The target was the bacterial regulatory protein RecX.

Target sequence: MEIDGFVPLDEAIPEGLDPDAIARAKASALRMLRARDRTPAGLADRLRKKGIDEPVIAHVIARLEAVGLLDERATAGRIVRTELRKAPASERLLKMKLRREGVTDAVASEVVAEELAAVDLTEAVEEEARRWLQRRPGLDAETAKRRLAGRLARRGFGGDVVWGVVNRVVGERG

Starting minibinder: MKFTLEVFVRDENHYNILVEDLKTGKSWVHKKSSKEKSKSDKMDRFSKIIEVDDSLSDKEVLKLFKKLAEKKVKEIVEERNK

A model of the two together, with the target as the first chain:
């Protein structure tokens, strides 16, 4: 079965499933994975949109998970880390992005909590705000506060957090 | 005999090797991972069709392809660092 750490992908076709349908679905799934990282549910949705029957989809997804080409939690973690490298983001925004990628609510909550525990989010937000402001030395305080508040709101932060950070950072300059 | 070797590479410690026998359609997957998170969220892909001696068993092919894939992973990671 396993040879030098290789696991067969083509095992365990349930009775009643057409092997040719499985082979075609497998080929489609692998093509989609070659294009980008995908969650199990996200890949299943793509296969379903191509008209592939649900029992065939379920089998292909299960085999891809078994061999390690699909891993919901690992992919969710990578999505969150990629987003946080771009700019600080709220728990709400991160969960929304994971839901759009097909991550279950339970896994999304666990992954976001784990990834945010590794960051000082308040410090990250303030540092980003300071960096943005440093690039705009002539911007008046009222305009700076309004624009920073808008930027943070688009990252899903709530009003009290937004205005606390904005007032502090703009006040430090002046 | 002709086989497809494909490698999906995130970094030197996080990659998948997919081998497919083009005659039978049989496929095998090897996953390399570690406890540390990947250094890169980008995925590079390598794919090549390789003809091997008809006398080789599946085990011998997989052993050969694992070595080839590991070499290619190193090349991909090094190219990123240029």
């Amino acid at each position: 079965m396993e040879i030098d750490g290789f696991v067969p992908l083509d095992e365990a076709i349930p009775e009643g499933l057409d092997p040719d349908a499985i082979a075609r679905a497998k080929a489609s799934a692998l093509r989609m994975l070659r294009a980008r990282d995908r969650t199990p549910a996200g890949l299943a949705d793509r296969l379903r949109k191509k008209g592939i029957d649900e029992p065939v989809i379920a089998h292909v997804i299960a085999r891809l998970e078994a061999v390690g080409l699909l891993d919901e939690r690992a992919t969710a973690g990578r999505i969150v880390r990629t987003e946080l490298r771009k700019a600080p983001a709220s728990e709400r925004l991160l969960k929304m992005k994971l839901r759009r990628e097909g991550v279950t609510d339970a896994v999304a909550s666990e992954v976001v909590a784990e990834e945010l525990a590794a960051v000082d989010l308040t410090e990250a937000v303030e540092e980003e705000a300071r960096r943005w402001l440093q690039r705009r030395p002539g911007l008046d305080a009222e305009t700076a506060k309004r624009r920073l508040a808008g930027r943070l709101a688009r990252r899903g932060f709530g009003g009290d957090v937004v205005w606390g950070v904005v007032n502090r950072v703009v006040g430090e300059r002046g | 005999m002709k086989f497809t070797l494909e490698v999906f590479v995130r970094d030197e410690n996080h990659y998948n090797i997919l081998v497919e026998d083009l005659k039978t359609g049989k496929s095998w997957v090897h996953k390399k991972s570690s406890k540390e998170k990947s250094k890169s969220d980008k995925m590079d892909r390598f794919s090549k069709i390789i003809e091997v001696d008809d006398s080789l068993s599946d085990k011998e092919v997989l052993k050969l392809f694992k070595k080839l894939a590991e070499k290619k992973v190193k090349e991909i990671v090094e190219e990123r660092n240029k």

Every structure and outcome here came from computation, and none was measured in an experiment.

The first variant was p.Val29Leu, in the binder's third strand. Val29 paired its backbone with target Val7 and rested against target Val67 and Leu69. The predicted effect on binding was detrimental, so the starting sequence remained the working design. Leucine kept those contacts and also reached target Leu9. The shorter, beta-branched valine may simply have suited this paired strand better.

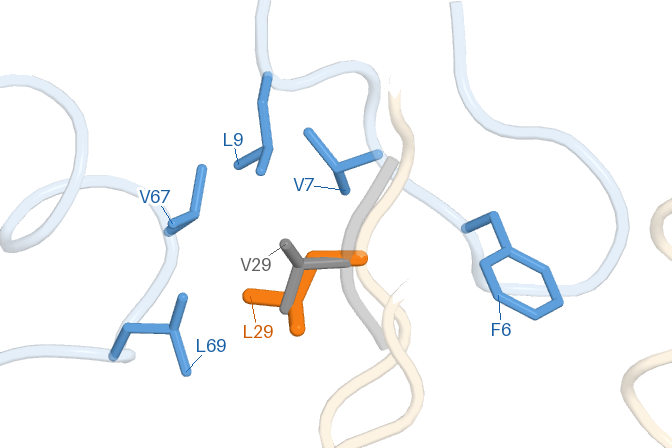
Here is p.Val29Leu, with the old side chain in gray, the new one in orange, and target Val7, Leu9, Val67 and Leu69 in blue. Throughout, dashed lines are the polar contacts of just the one model drawn; the text counts only contacts that most of the models share.

Next came p.Leu18Ser/p.Lys66Asn. Binder Leu18, in the second strand, lay against target Leu30, while Lys66, in the binder's helix, touched target Phe6 and hydrogen-bonded to the backbone of target Asp4. From what the model said, the pair likely diminished binding, and it was dropped. Serine had no lasting contact, and asparagine kept only Phe6. Losing a hydrophobic contact was a plausible cause, though the swaps were not tested separately.

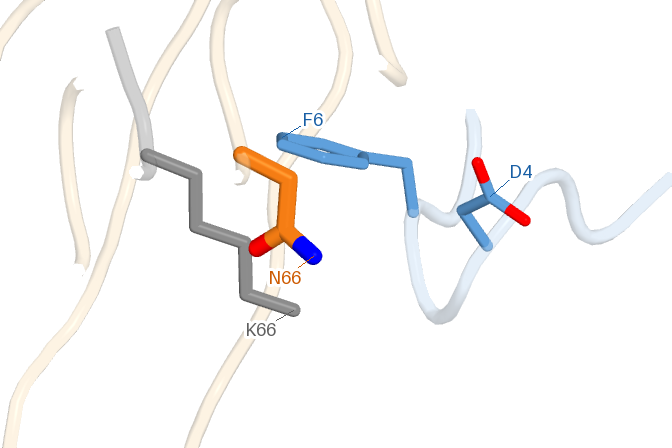
The p.Lys66Asn swap is shown with target Asp4 and Phe6.

With p.Lys37Tyr we moved to a binder loop, where lysine formed a salt bridge with target Glu115 but also lay against the positive target Arg81. Assuming the binder acquired this swap, the complex was expected to be as stable as before, so lysine stayed. Tyrosine found no steady partner. Perhaps the lost attraction and the relieved repulsion cancelled out.

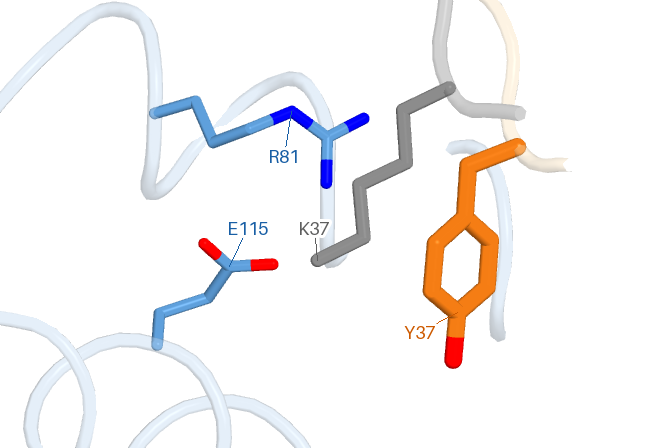
This is p.Lys37Tyr with target Arg81 and Glu115.

The swap p.Ile17Trp enlarged a second-strand residue that leaned on target Phe6. For this variant, predicted binding probably persisted unchanged, and isoleucine was retained. Tryptophan met the same ring, while contacts elsewhere were both gained and lost. The extra bulk apparently found nothing more to hold.

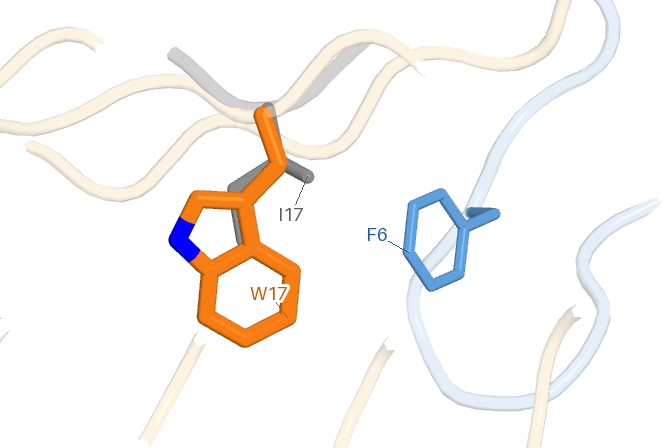
The p.Ile17Trp swap appears beside target Phe6.

In the binder's helix, p.Leu62Ile altered a side chain lying against target Ile3 and Phe6. The computed effect on binding was neutral, and the working design stood. Isoleucine kept both partners, suggesting that the position of the branch mattered little.

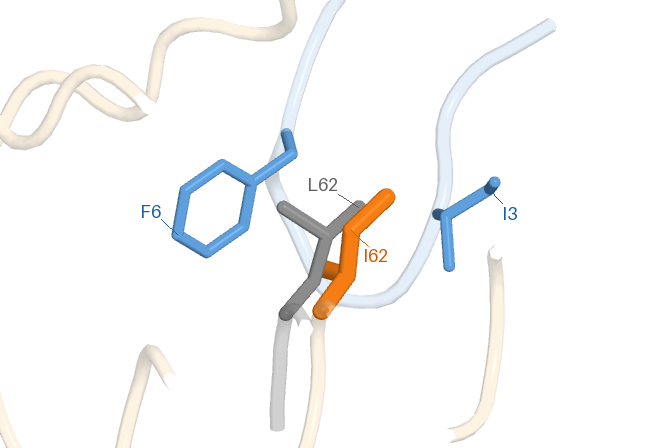
Here is p.Leu62Ile with target Ile3 and Phe6.

One residue along, p.Lys63Tyr replaced a lysine that rested on target Asp4. According to the model, this likely had no effect on binding, and it was not adopted. Tyrosine only grazed Asp4, so the original contact had probably contributed little.

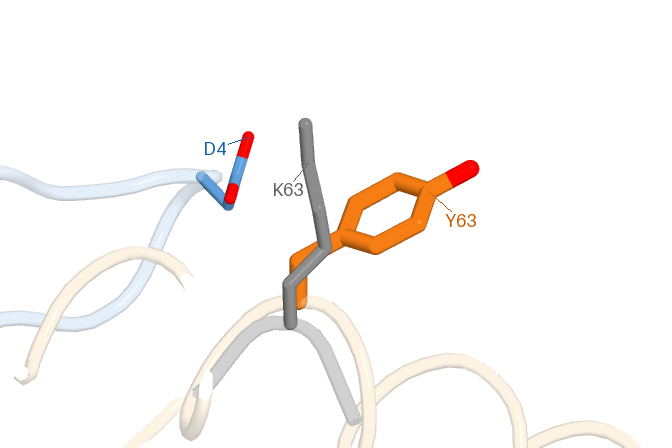
This view shows p.Lys63Tyr and target Asp4.

The variant p.Gly25Asp/p.Lys37Thr changed a third-strand glycine, whose backbone hydrogen-bonded to target Lys26, along with the loop lysine near target Arg81 and Glu115. With both swaps, the complex was predicted to be about as stable as before, and neither was kept. Aspartate preserved the backbone bond, which needed no particular side chain. Threonine still touched Arg81 but gave up the bridge to Glu115, again suggesting that the lysine was dispensable.

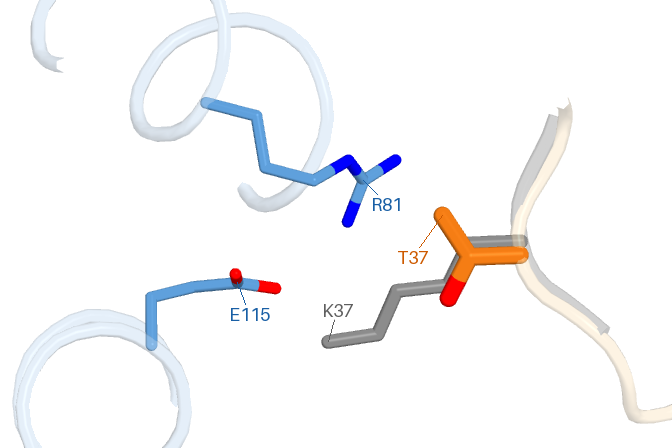
The p.Lys37Thr swap is drawn with target Arg81 and Glu115.

Then came p.Ser27Asn, also in the third strand. Binder Ser27 lay against target Leu9 and paired backbones with it, and it made hydrogen bonds to target Asp10 and Lys26. For this variant, modelled binding probably deteriorated, so serine stayed. Asparagine held on to Leu9 but lost the bonds to Asp10 and Lys26, which plausibly accounted for the decline.

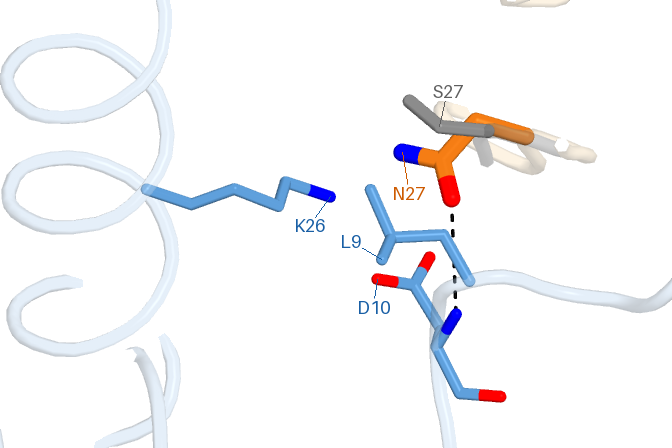
Here is p.Ser27Asn among target Leu9, Asp10 and Lys26.

The swap p.Ser38Phe put an aromatic ring at a loop position with no consistent target contact. Its predicted effect on binding was unfavorable, and it was set aside. Phenylalanine merely brushed target Arg78 and Arg81. Some contacts appeared elsewhere, while binder Lys37 lost its partners. Since replacing that lysine had been tolerated, a likelier explanation was that the ring disturbed the loop without finding a hydrophobic surface.

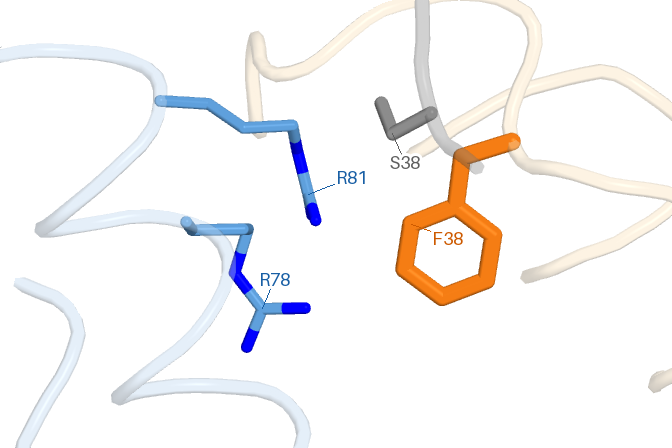
This is p.Ser38Phe with target Arg78 and Arg81.

In p.His30Lys/p.Lys59Thr, the binder's third-strand histidine had touched target Gly5 and Phe6 and hydrogen-bonded to the Gly5 backbone, and its helix lysine had touched target Ile3. From what the model said, the pair likely left binding unaffected, and the working design did not change. Both new residues kept the packing. The bond to Gly5 disappeared, as did that from binder Lys66 to target Asp4, so neither seemed essential.

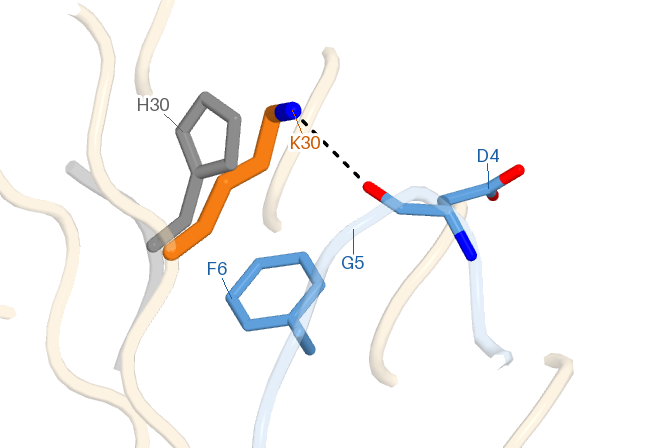
The p.His30Lys swap is shown with target Asp4, Gly5 and Phe6.

We turned to the first strand with p.Thr4Leu, where threonine had no steady contact with the target. Once the binder acquired this swap, the complex was predicted to be more stable, and the variant became the working design. Leucine only just reached target Arg34, binder Asp41 settled against target Arg85, and some packing was lost elsewhere. These small changes did not clearly explain the gain.

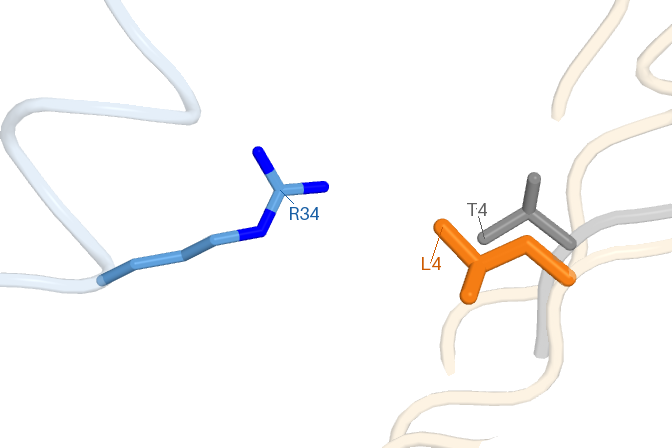
Here is p.Thr4Leu beside target Arg34.

On that background came p.Lys26Phe/p.Leu62Met. The binder's Lys26, in the third strand, had lightly touched target Asp10 and the target's own Lys26, and binder Leu62 had rested on target Ile3 and Phe6. For this variant, computed binding probably stayed the same, and neither swap was carried forward. Phenylalanine lay against target Pro8 and Asp10, and methionine kept leucine's partners. The added packing apparently brought no net benefit.

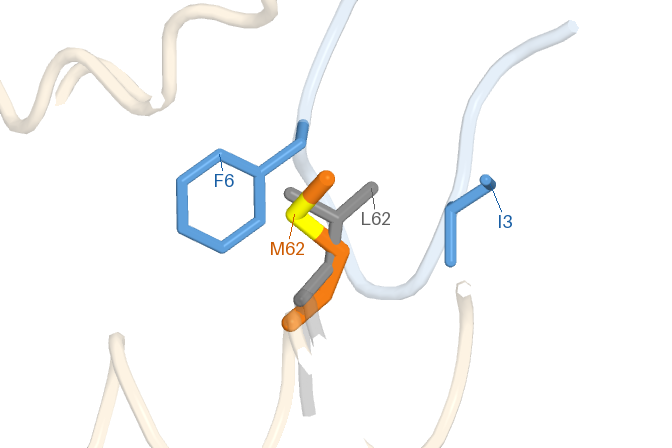
This view shows p.Leu62Met with target Ile3 and Phe6.

The variant p.Glu6Thr/p.Leu62Gly shortened two side chains. Binder Glu6, in the first strand, had lain against target Arg34 in a salt bridge, and binder Leu62 still touched target Ile3 and Phe6. The predicted effect on binding was favorable, and both swaps entered the working design.

Threonine stayed against Arg34 without the bridge, glycine scarcely touched the target, and the binder shifted its position. Binder Met1 and Phe3 now met target Met1, and binder Leu4 closed onto target Arg34. Among the losses was the salt bridge from binder Arg10 to target Asp37. Removing leucine may have let the target's N-terminal segment settle differently, but neither swap could be credited alone.

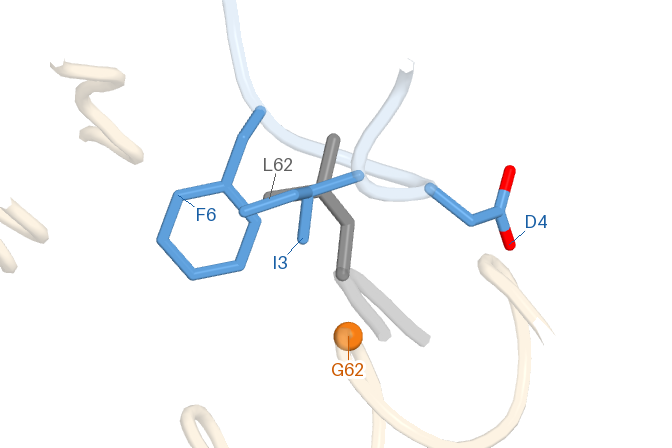
The p.Leu62Gly swap is drawn with target Ile3, Asp4 and Phe6.

Back in the loop, p.Ser38Glu replaced a serine that by now grazed target Arg81. By the model's account, this likely made no difference to binding, so serine remained. Glutamate formed a salt bridge with target Arg78, and binder Lys37 formed one with target Glu114, while other contacts lapsed. An acid seemed to suit this basic patch better than phenylalanine had, though exposed salt bridges often yield little net gain.

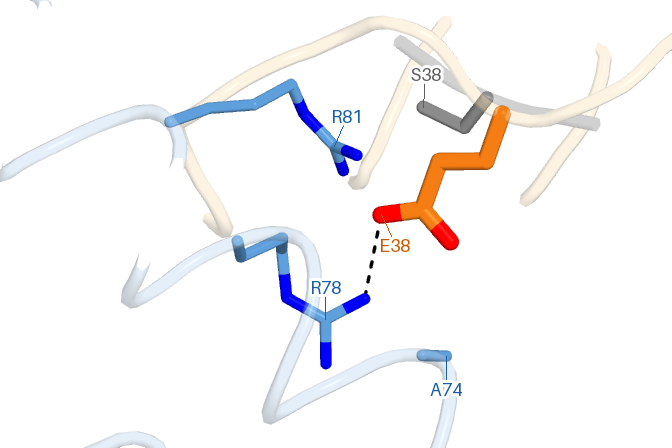
Here is p.Ser38Glu with target Ala74, Arg78 and Arg81.

In another loop, p.Arg10Pro replaced an arginine that lay against target Arg78, like charge beside like charge. Assuming the binder took this swap, the complex was expected to be more stable, and proline joined the working design. It made only glancing contact with Arg78. Binder Asn16 gained a hydrogen bond to the backbone of target Gly68, binder Lys37 bridged to target Glu114, and the backbone of binder Ser38 bonded to target Arg81, although some other contacts were lost. Relief of charge repulsion was the likely reason.

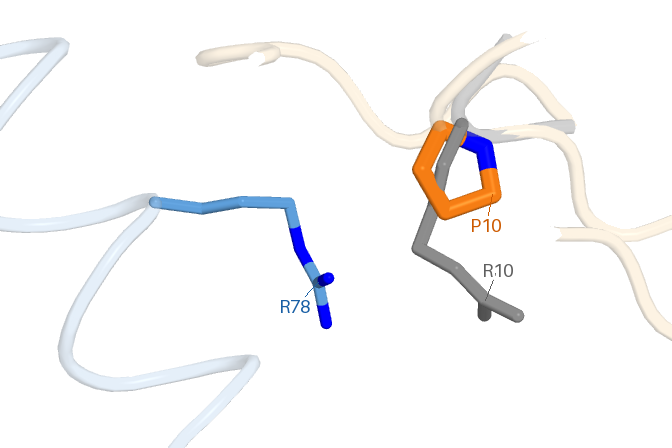
This is p.Arg10Pro beside target Arg78.

The swap p.Trp28Val trimmed a third-strand residue that spanned target Met1, Ile3, Phe6, Val7 and Pro8 and hydrogen-bonded to the Met1 backbone. For this variant, predicted binding probably held steady, and tryptophan was retained. Valine still touched target Met1, Phe6 and Val7, while binder Phe65 lost its hold on target Ile3 and Phe6. The contacts did not explain why so much packing could be spared.

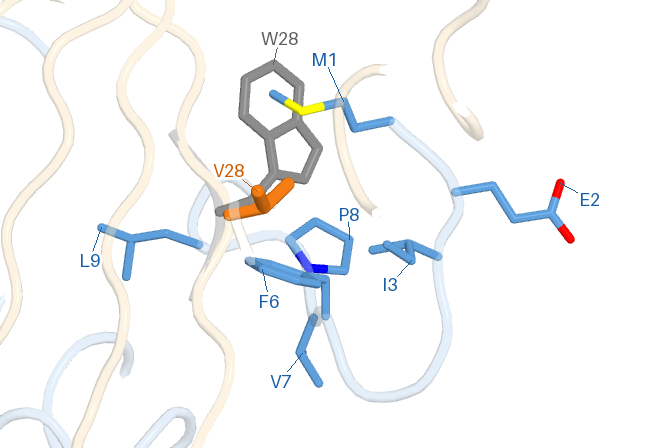
The p.Trp28Val swap appears with target Met1, Ile3, Phe6, Val7 and Pro8.

With p.Ser27Asp/p.Lys42Gln we revisited the serine bonded to target Leu9, Asp10 and Lys26, and also changed a loop lysine near the positive target Arg85. The modelled effect on binding was neutral, and the pair was not kept. Unlike asparagine, aspartate preserved the backbone bond to Asp10 and engaged Lys26, now through a salt bridge. Its nearness to the negative Asp10 may have offset that attraction. Glutamine just brushed target Arg78, and its separate contribution was unknown.

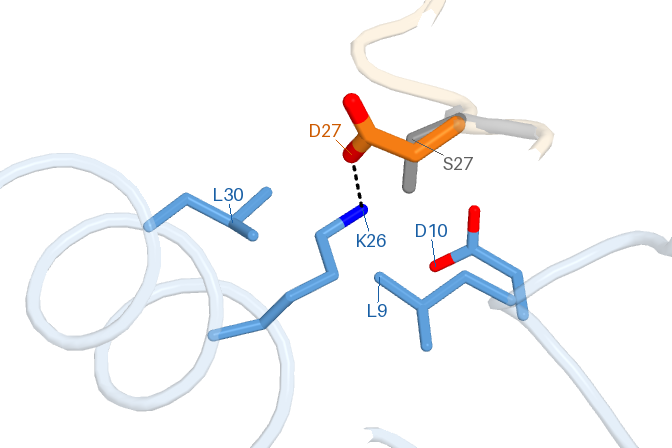
Here is p.Ser27Asp with target Leu9, Asp10, Lys26 and Leu30.

The swap p.Pro10Glu placed an acid where proline had skimmed target Arg78. From what the model said, it likely had no effect on binding, so proline stayed. Glutamate lay against Arg78 and formed a salt bridge with it. Because proline and glutamate fared alike, the earlier gain probably owed more to removing arginine than to anything special about proline.

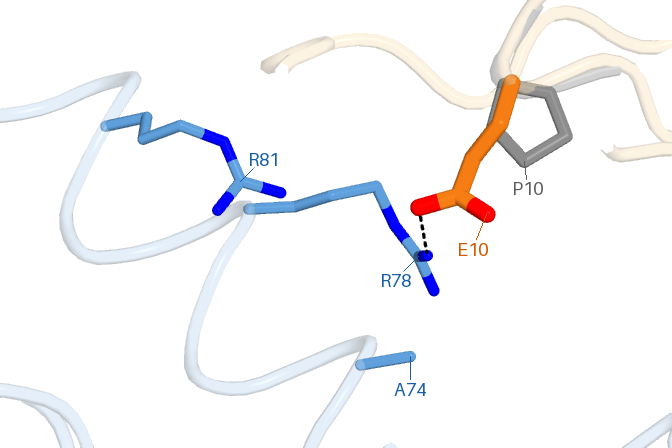
This view shows p.Pro10Glu with target Ala74, Arg78 and Arg81.

The best design overall carried p.Thr4Leu/p.Glu6Thr/p.Arg10Pro/p.Leu62Gly. In the predictions it ranked far above the start, and its interface was modelled with confidence.

Its sequence was: MKFLLTVFVPDENHYNILVEDLKTGKSWVHKKSSKEKSKSDKMDRFSKIIEVDDSLSDKEVGKLFKKLAEKKVKEIVEERNK

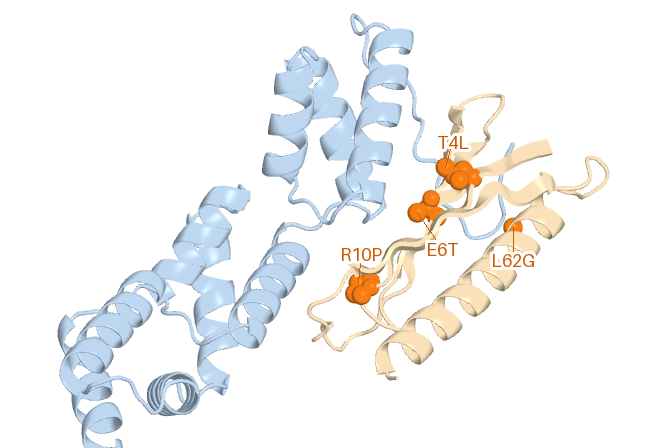
The whole final complex is shown with the target in pale blue, the binder in pale orange, and the side chains that differ from the start as orange spheres.

So what did RecX want from a binder? The predictions favored a strand paired with the target's N-terminal segment, joining binder Val29 to target Val7 and binder Ser27 to target Leu9. Binder position 29 preferred compact valine to leucine. Position 27 suited a small polar residue that kept the bonds to target Asp10 and Lys26, as serine and aspartate did and asparagine did not. Around that strand lay hydrophobic contacts, with binder Ile17, Val19, Trp28 and Phe65 on target Phe6, and binder Leu18 on target Leu30. Size was negotiable at binder positions 17 and 28, whereas serine at 18 combined with asparagine at 66 was disfavored.

Near target Arg34, the predictions favored leucine at binder position 4, and threonine at 6 when it came with glycine at 62 in the helix. Facing target Arg78 and Arg81, they favored proline or glutamate over arginine at binder position 10, and accepted serine or glutamate at 38 while disfavoring phenylalanine. Keeping positive charge away from target Arg78 appeared to help predicted binding, whereas adding a salt bridge or a larger aromatic ring was not enough to improve it.